# A helical minibinder against a sensory transduction regulator from Eubacterium

The site on this Eubacterium sensory transduction regulator poses a mixed chemical problem. A helix and nearby loops expose hydrophobic side chains among charged groups and amides, so a binder has to cover nonpolar surface without stranding the polar atoms beside it.

Target sequence: MSILAEALSLQLDKKEIKHSVHGDDKEGVIMMQQLPETKITTTVLFLTEDKTNSVSVRFYNFYKVEEQDKTGNLFFLLNKMNQRYRWGKIVLDGDDIMISMDAIVTPFNIADICVQLTIYGAQIADETYTALEKLKYRL

Starting binder, 65 residues: HLTKKERRRKQKALEIAWAKLNIKLAEEEIADIDKNGGSDGRRQMLVNERAAYKRLLAAVEASPD

The binder's first helix supplies most of the interface. Its Arg7, Lys10 and Leu14 lie along the target's helix, while Gln11 and Asn22 form hydrogen bonds and Trp18 reaches target Asn53 and the Thr106–Phe108 loop. From the second helix, Leu56 and Val60 meet target Phe108.

All structures and effects here come from a prediction model, and real binding may differ. Substitutions are always in the binder, and each mutant is built from and compared with the working design, the best so far.

## Lys10Gln and Gln11His

With glutamine in place of Lys10 and histidine in place of Gln11, the mutant ranks far worse and cannot be placed reliably. Lys10 normally rests on target Leu10, while binder Gln11 hydrogen-bonds to target Gln11 and the backbone of target Pro107. A rigid histidine ring may be unable to serve both partners, though either substitution could be responsible.

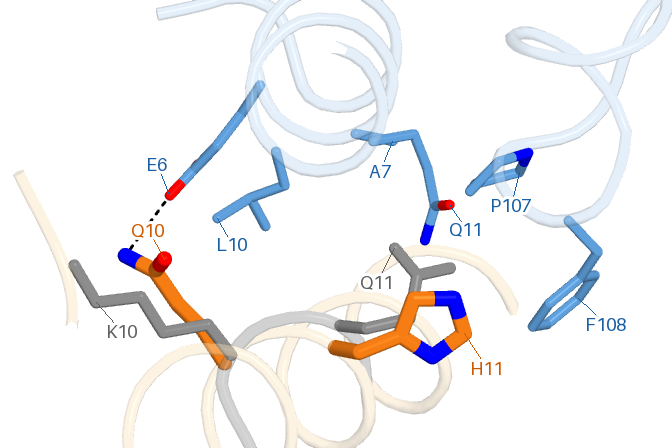
Gln11His and Lys10Gln near target Leu10, Gln11 and Pro107, with old side chains gray, new ones orange and target residues blue. The close-ups each come from a single predicted structure, whose polar contacts are dashed; the description keeps to bonds found in a majority of the models.

## Ala17Lys, Glu29Ala and Ala52Gly

Lysine in place of Ala17, alanine in place of Glu29 and glycine in place of Ala52 score above the start, and this mutant becomes the working design. Position 17 keeps its contact with target Ile3, which lysine's long hydrocarbon stem might cover more fully. The other two make no steady target contact, and the gain cannot be assigned among the three.

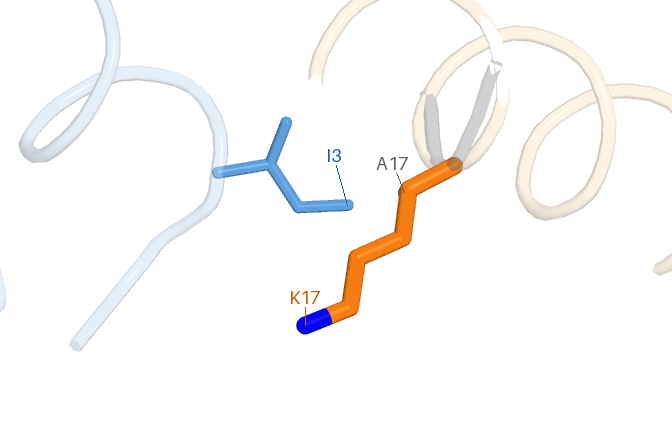
Ala17Lys beside target Ile3.

## Glu27Thr and Glu49Gln

Threonine in place of Glu27 and glutamine in place of Glu49 leave the ranking about level, and are not kept. Neither position engages the target before or after, so removing these two negative charges seems to matter little.

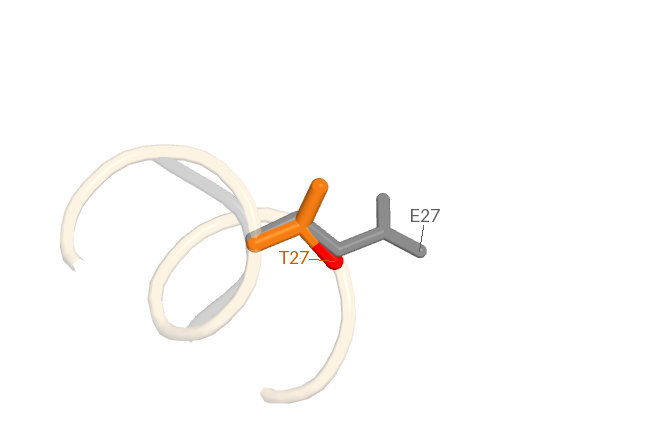
Glu27Thr, with no target residue close enough to draw.

## Glu15Val and Leu21Met

Valine in place of Glu15, with methionine in place of Leu21, is predicted to bind far worse. The positions still touch target Phe108 and Asp50, respectively. However, the hydrogen bond between the two Gln11 residues disappears, and binder Trp18 and Val60 lose Phe108. This suggests a shift in how the binder sits, despite a more hydrophobic residue beside the ring.

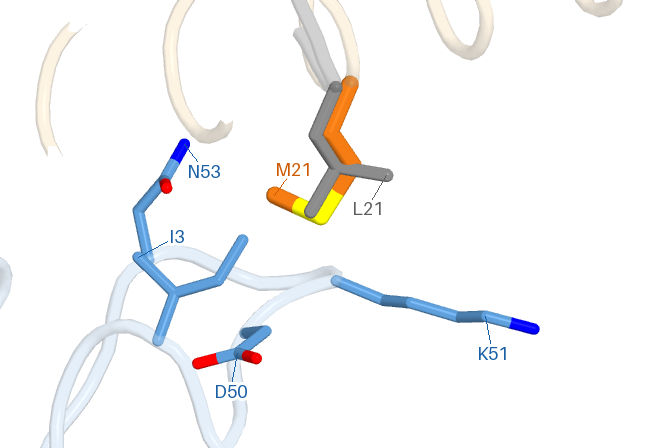
Leu21Met near target Ile3, Asp50 and Lys51.

## Arg7Lys, Gln11Asn and Leu14Phe

Lysine in place of Arg7, asparagine in place of Gln11 and phenylalanine in place of Leu14 rank far worse, with no dependable binding arrangement. In the working design, Arg7 lies against target Leu10 and Lys14, and binder Leu14 against target Ile3, Glu6 and Ala7. Phenylalanine may crowd that spot, and the shorter asparagine may fall short of glutamine's partners.

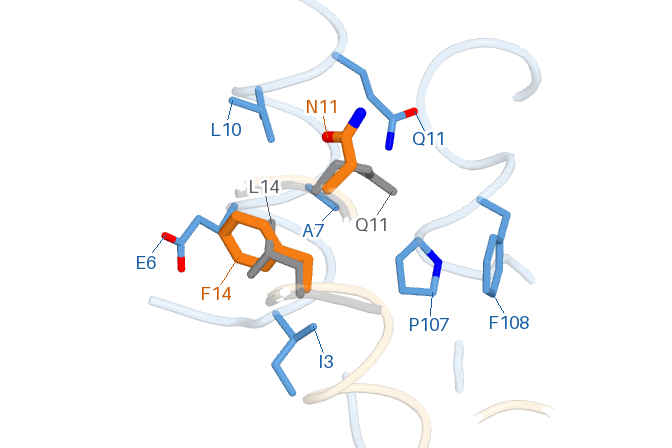
Leu14Phe and Gln11Asn laid onto the earlier design's pose, near target Ile3, Ala7, Gln11 and Pro107.

## Leu14His and Lys17Arg

A mutant with histidine in place of Leu14 and arginine in place of Lys17 scores far below the working design, and its position on the target is uncertain. Both original residues contact target Ile3. Arginine preserves the charge at 17, whereas a polar ring seems a poor substitute for leucine on this largely nonpolar patch.

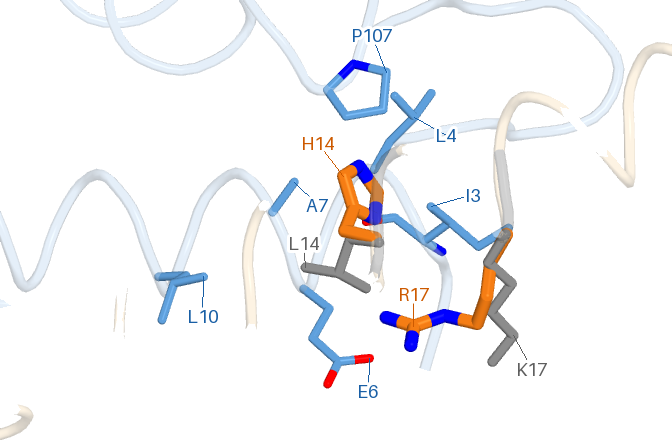
Leu14His and Lys17Arg laid onto the earlier design's pose, near target Ile3, Glu6 and Ala7.

## Glu15Ala, Lys17Pro and Trp18His

Alanine in place of Glu15, proline in place of Lys17 and histidine in place of Trp18 are predicted to bind far worse. No trustworthy complex emerges. Trp18 ordinarily hydrogen-bonds to target Asn53 and spans target Thr106, Pro107 and Phe108, an area histidine is probably too small to cover. Proline may also distort the helix, and alanine offers Phe108 less surface.

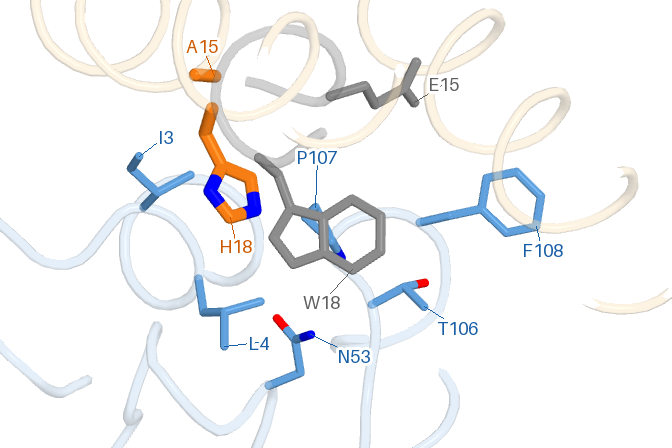
Trp18His and Glu15Ala near target Asn53, Thr106, Pro107 and Phe108.

## Lys10Arg, Glu15Lys and Leu21Arg

With arginine in place of Lys10, lysine in place of Glu15 and arginine in place of Leu21, the ranking is far worse. Arg10 adds a salt bridge to target Glu6, Arg21 hydrogen-bonds to the backbone of target Asp50, and Lys15 stays against target Phe108. But binder Gln11 gives up its bond to target Pro107, settling against target Leu10 and Gln11, and binder Leu25 leaves target Lys51. The new polar contacts apparently fail to compensate.

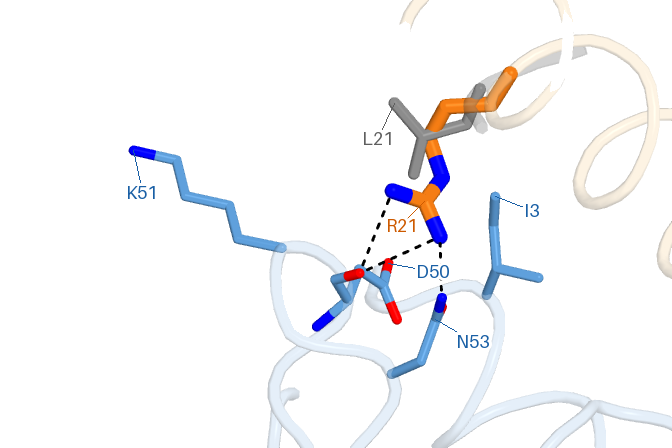
Leu21Arg near target Asp50, Lys51 and Asn53.

## Leu14Lys, Leu25Phe and Leu56Ile

Lysine in place of Leu14, phenylalanine in place of Leu25 and isoleucine in place of Leu56 score far below the working design and yield no reliable placement. The three leucines meet the target's helix, Lys51 and Phe108, respectively. Although target Glu6 is nearby, a charge at 14 may be costly against target Ile3 and Ala7. The other two substitutions alter shape and could contribute.

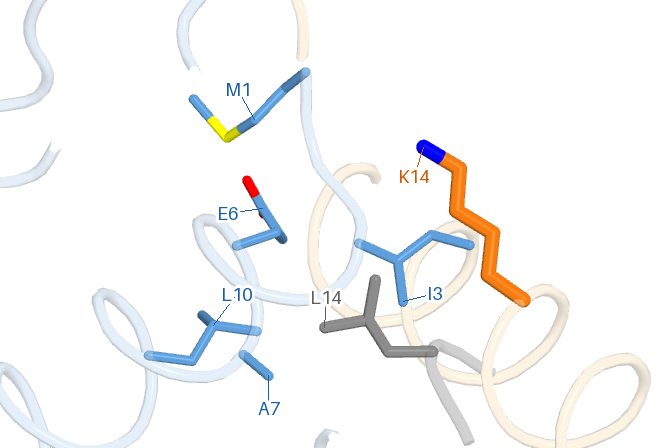
Leu14Lys near target Ile3, Glu6 and Ala7.

## Arg7Tyr, Leu14Met and Leu25Ile

This mutant carries tyrosine in place of Arg7, methionine in place of Leu14 and isoleucine in place of Leu25, and it ranks far worse. Tyr7 retains target Leu10 and Lys14, but Met14 trades target Ile3 for Leu10, and Ile25 only grazes target Lys51. Hydrophobic character alone seems insufficient when side-chain shape changes.

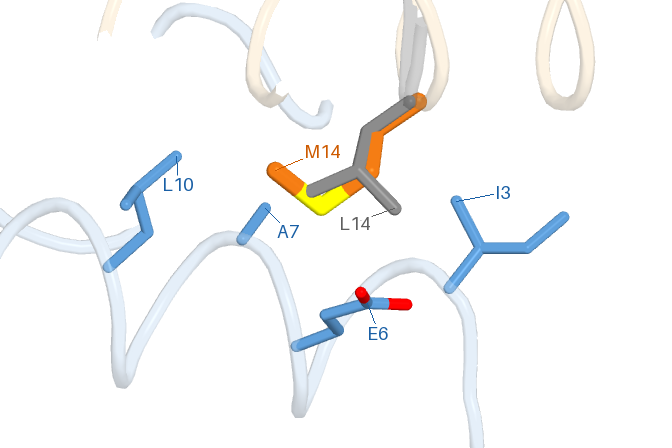
Leu14Met near target Ile3, Glu6, Ala7 and Leu10.

## Gln11Glu, Glu15Asp and Leu21Ser

Predicted binding is far worse with glutamate in place of Gln11, aspartate in place of Glu15 and serine in place of Leu21. The model finds no convincing pose. Glutamate cannot donate a hydrogen bond to a backbone carbonyl such as that of target Pro107. The shorter residues at 15 and 21 would also offer less to target Phe108 and Asp50.

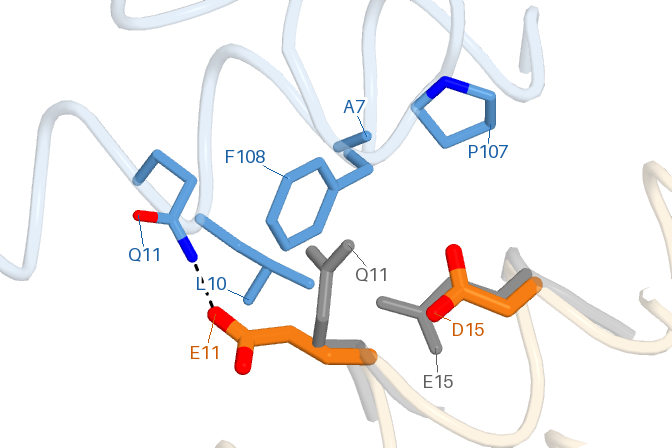
Gln11Glu and Glu15Asp near target Gln11, Pro107 and Phe108.

## Leu14Gln, Glu15Met and Val60Glu

Glutamine in place of Leu14, methionine in place of Glu15 and glutamate in place of Val60 rank far worse, leaving the binding geometry unresolved. Two nonpolar contacts turn polar at once, against the target's helix and against its Phe108. That plausibly outweighs anything methionine offers the ring.

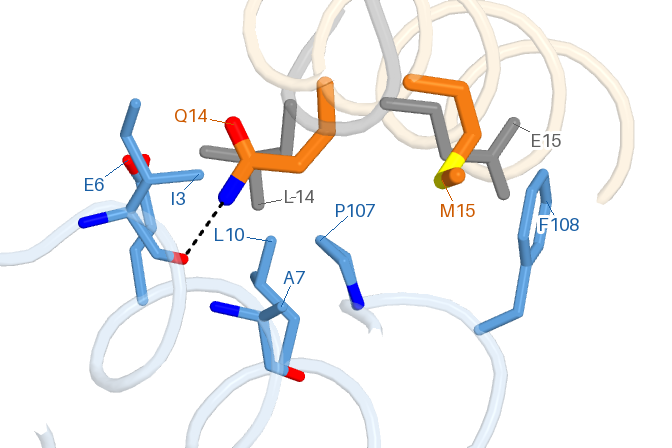
Leu14Gln and Glu15Met near target Ile3, Ala7 and Phe108.

## Gln11His and Leu14Ile

Histidine in place of Gln11, paired with isoleucine in place of Leu14, scores far below the working design. His11 touches target Phe108 but makes neither of glutamine's hydrogen bonds, and Ile14 exchanges target Ile3 for Pro107. Binder Val60 also loses Phe108. A new salt bridge from binder Lys17 to target Glu6 does not appear to repay these losses.

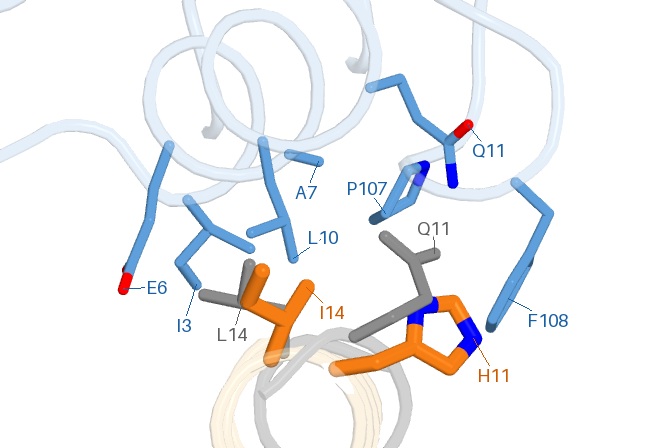
Leu14Ile and Gln11His near target Ile3, Gln11, Pro107 and Phe108.

## Lys4Pro and Leu56Val

With proline in place of Lys4 and valine in place of Leu56, the mutant is predicted to bind better and becomes the working design. The smaller Val56 keeps a nonpolar contact with target Phe108. Position 4 has no steady target contact either way, and lies near the start of the helix, where proline is often tolerated. The contacts do not explain the gain or show which substitution provides it.

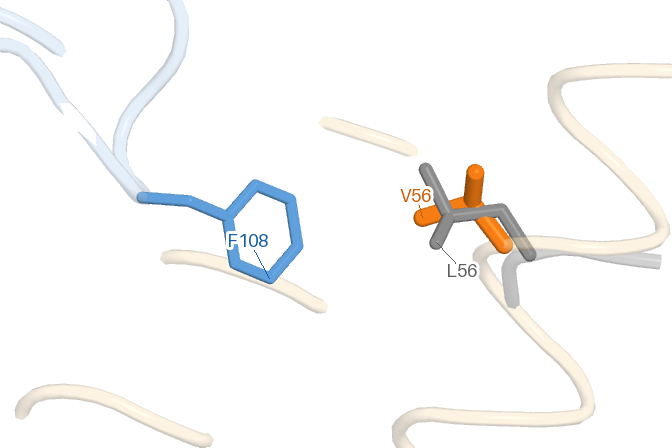
Leu56Val beside target Phe108.

## Leu2Met, Leu14Ser and Glu15Met

Methionine in place of Leu2, serine in place of Leu14 and methionine in place of Glu15 rank far worse, and the binder has no well-defined seat. Leu2 only brushes target Leu10, while Glu15 lies against target Phe108. The likelier problem is small, polar serine leaving target Ile3 and Ala7 poorly covered.

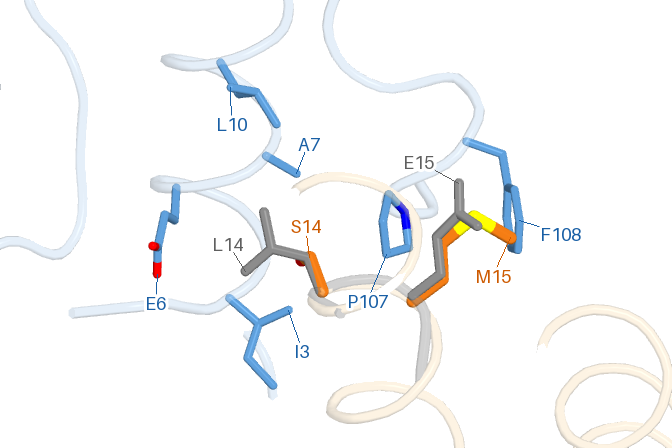
Leu14Ser and Glu15Met laid onto the earlier design's pose, near target Ile3, Ala7 and Phe108.

## Arg7Ser, Leu14Phe and Leu25Phe

Combining serine in place of Arg7 with phenylalanine in place of both Leu14 and Leu25 scores far below the working design. The pose is again unreliable. Serine lacks arginine's reach toward target Leu10 and Lys14, and the rings may be too bulky against the target's helix and Lys51.

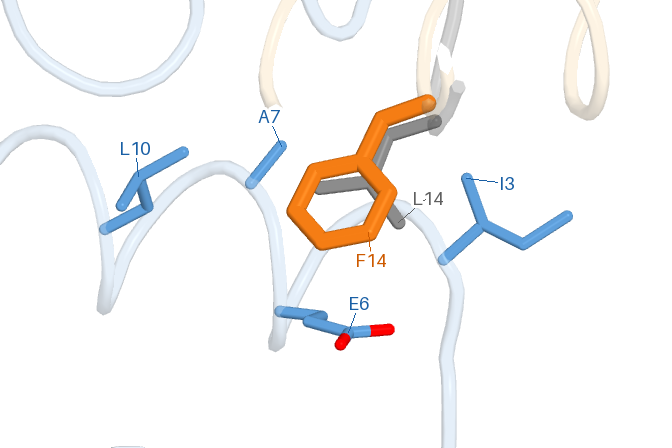
Leu14Phe near target Ile3, Glu6, Ala7 and Leu10.

## Gln11Arg, Leu14Ala and Leu25Phe

Arginine in place of Gln11, alanine in place of Leu14 and phenylalanine in place of Leu25 are predicted to bind far worse, without a credible complex. Arginine may overshoot target Gln11 and Pro107, while alanine probably leaves a gap over the target's helix. Phenylalanine beside target Lys51 may add to the mismatch.

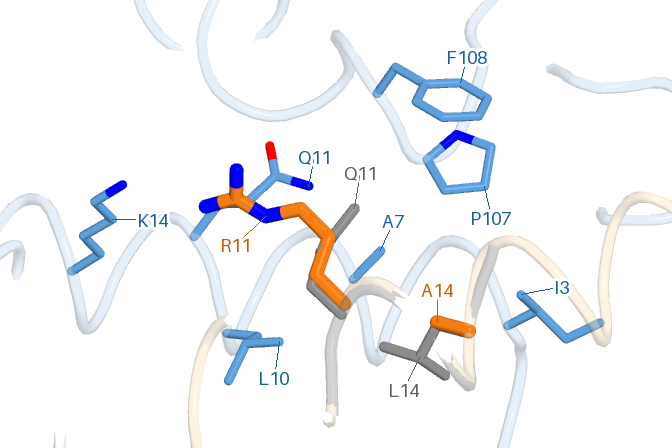
Gln11Arg and Leu14Ala laid onto the earlier design's pose, near target Ala7, Gln11 and Pro107.

## Glu6Gln and Asp65Asn

Glutamine in place of Glu6 and asparagine in place of Asp65 score about the same as the working design, which stays unchanged. Neither position holds a steady target contact. Binder Lys10 now touches target Glu6 and forms a salt bridge with it, but this brings no evident benefit.

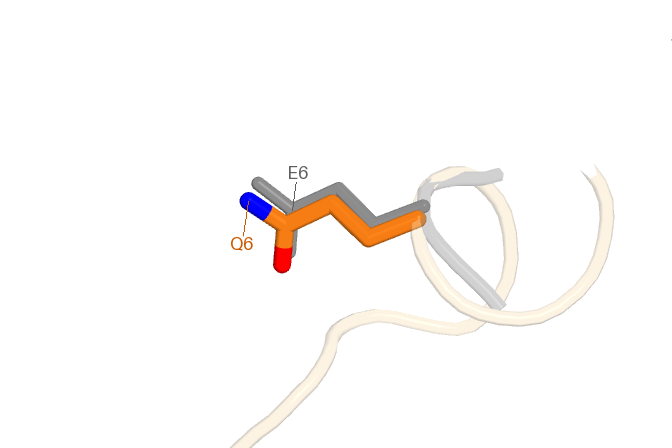
Binder Glu6Gln, with no target residue near enough to show.

## The resulting design and what the target wants

The best design carries Pro4, Lys17, Ala29, Gly52 and Val56. It ranks better than the start, and its interface is predicted with confidence.

Final binder: HLTPKERRRKQKALEIKWAKLNIKLAEEAIADIDKNGGSDGRRQMLVNERAGYKRVLAAVEASPD

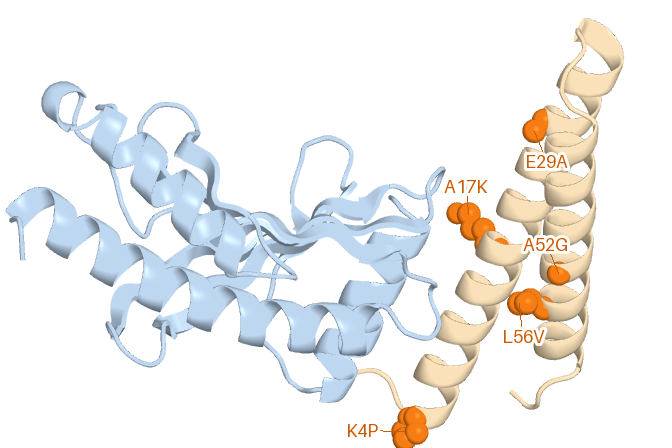
The final complex, with the target pale blue, the binder pale orange and side chains that differ from the start as orange spheres.

The predictions favor keeping the center of the binder's first helix intact. That means leucine at 14 against target Ile3, Glu6 and Ala7, a glutamine amide at 11 linking target Gln11 and Pro107, and tryptophan at 18 spanning target Asn53 and the Thr106–Phe108 loop. Every mutant altering these positions ranks far worse, although each carries several substitutions, so no single requirement is isolated.

Around that center, the favored design uses long charged side chains whose stems can cover nonpolar surface: Arg7 and Lys10 at target Leu10, Glu15 at target Phe108, and Lys17 at target Ile3. Binder Asn22 supplies an amide for target Asn53, and leucines at 21 and 25 meet target Ile3 and Lys51. Compact valines at 56 and 60 sit against target Phe108.

The predictions argue against changing the size, branching or polarity of Leu14, against bulky rings at 25, and against trading the Gln11 hydrogen bonds for salt bridges elsewhere. Positions away from the target appear more forgiving.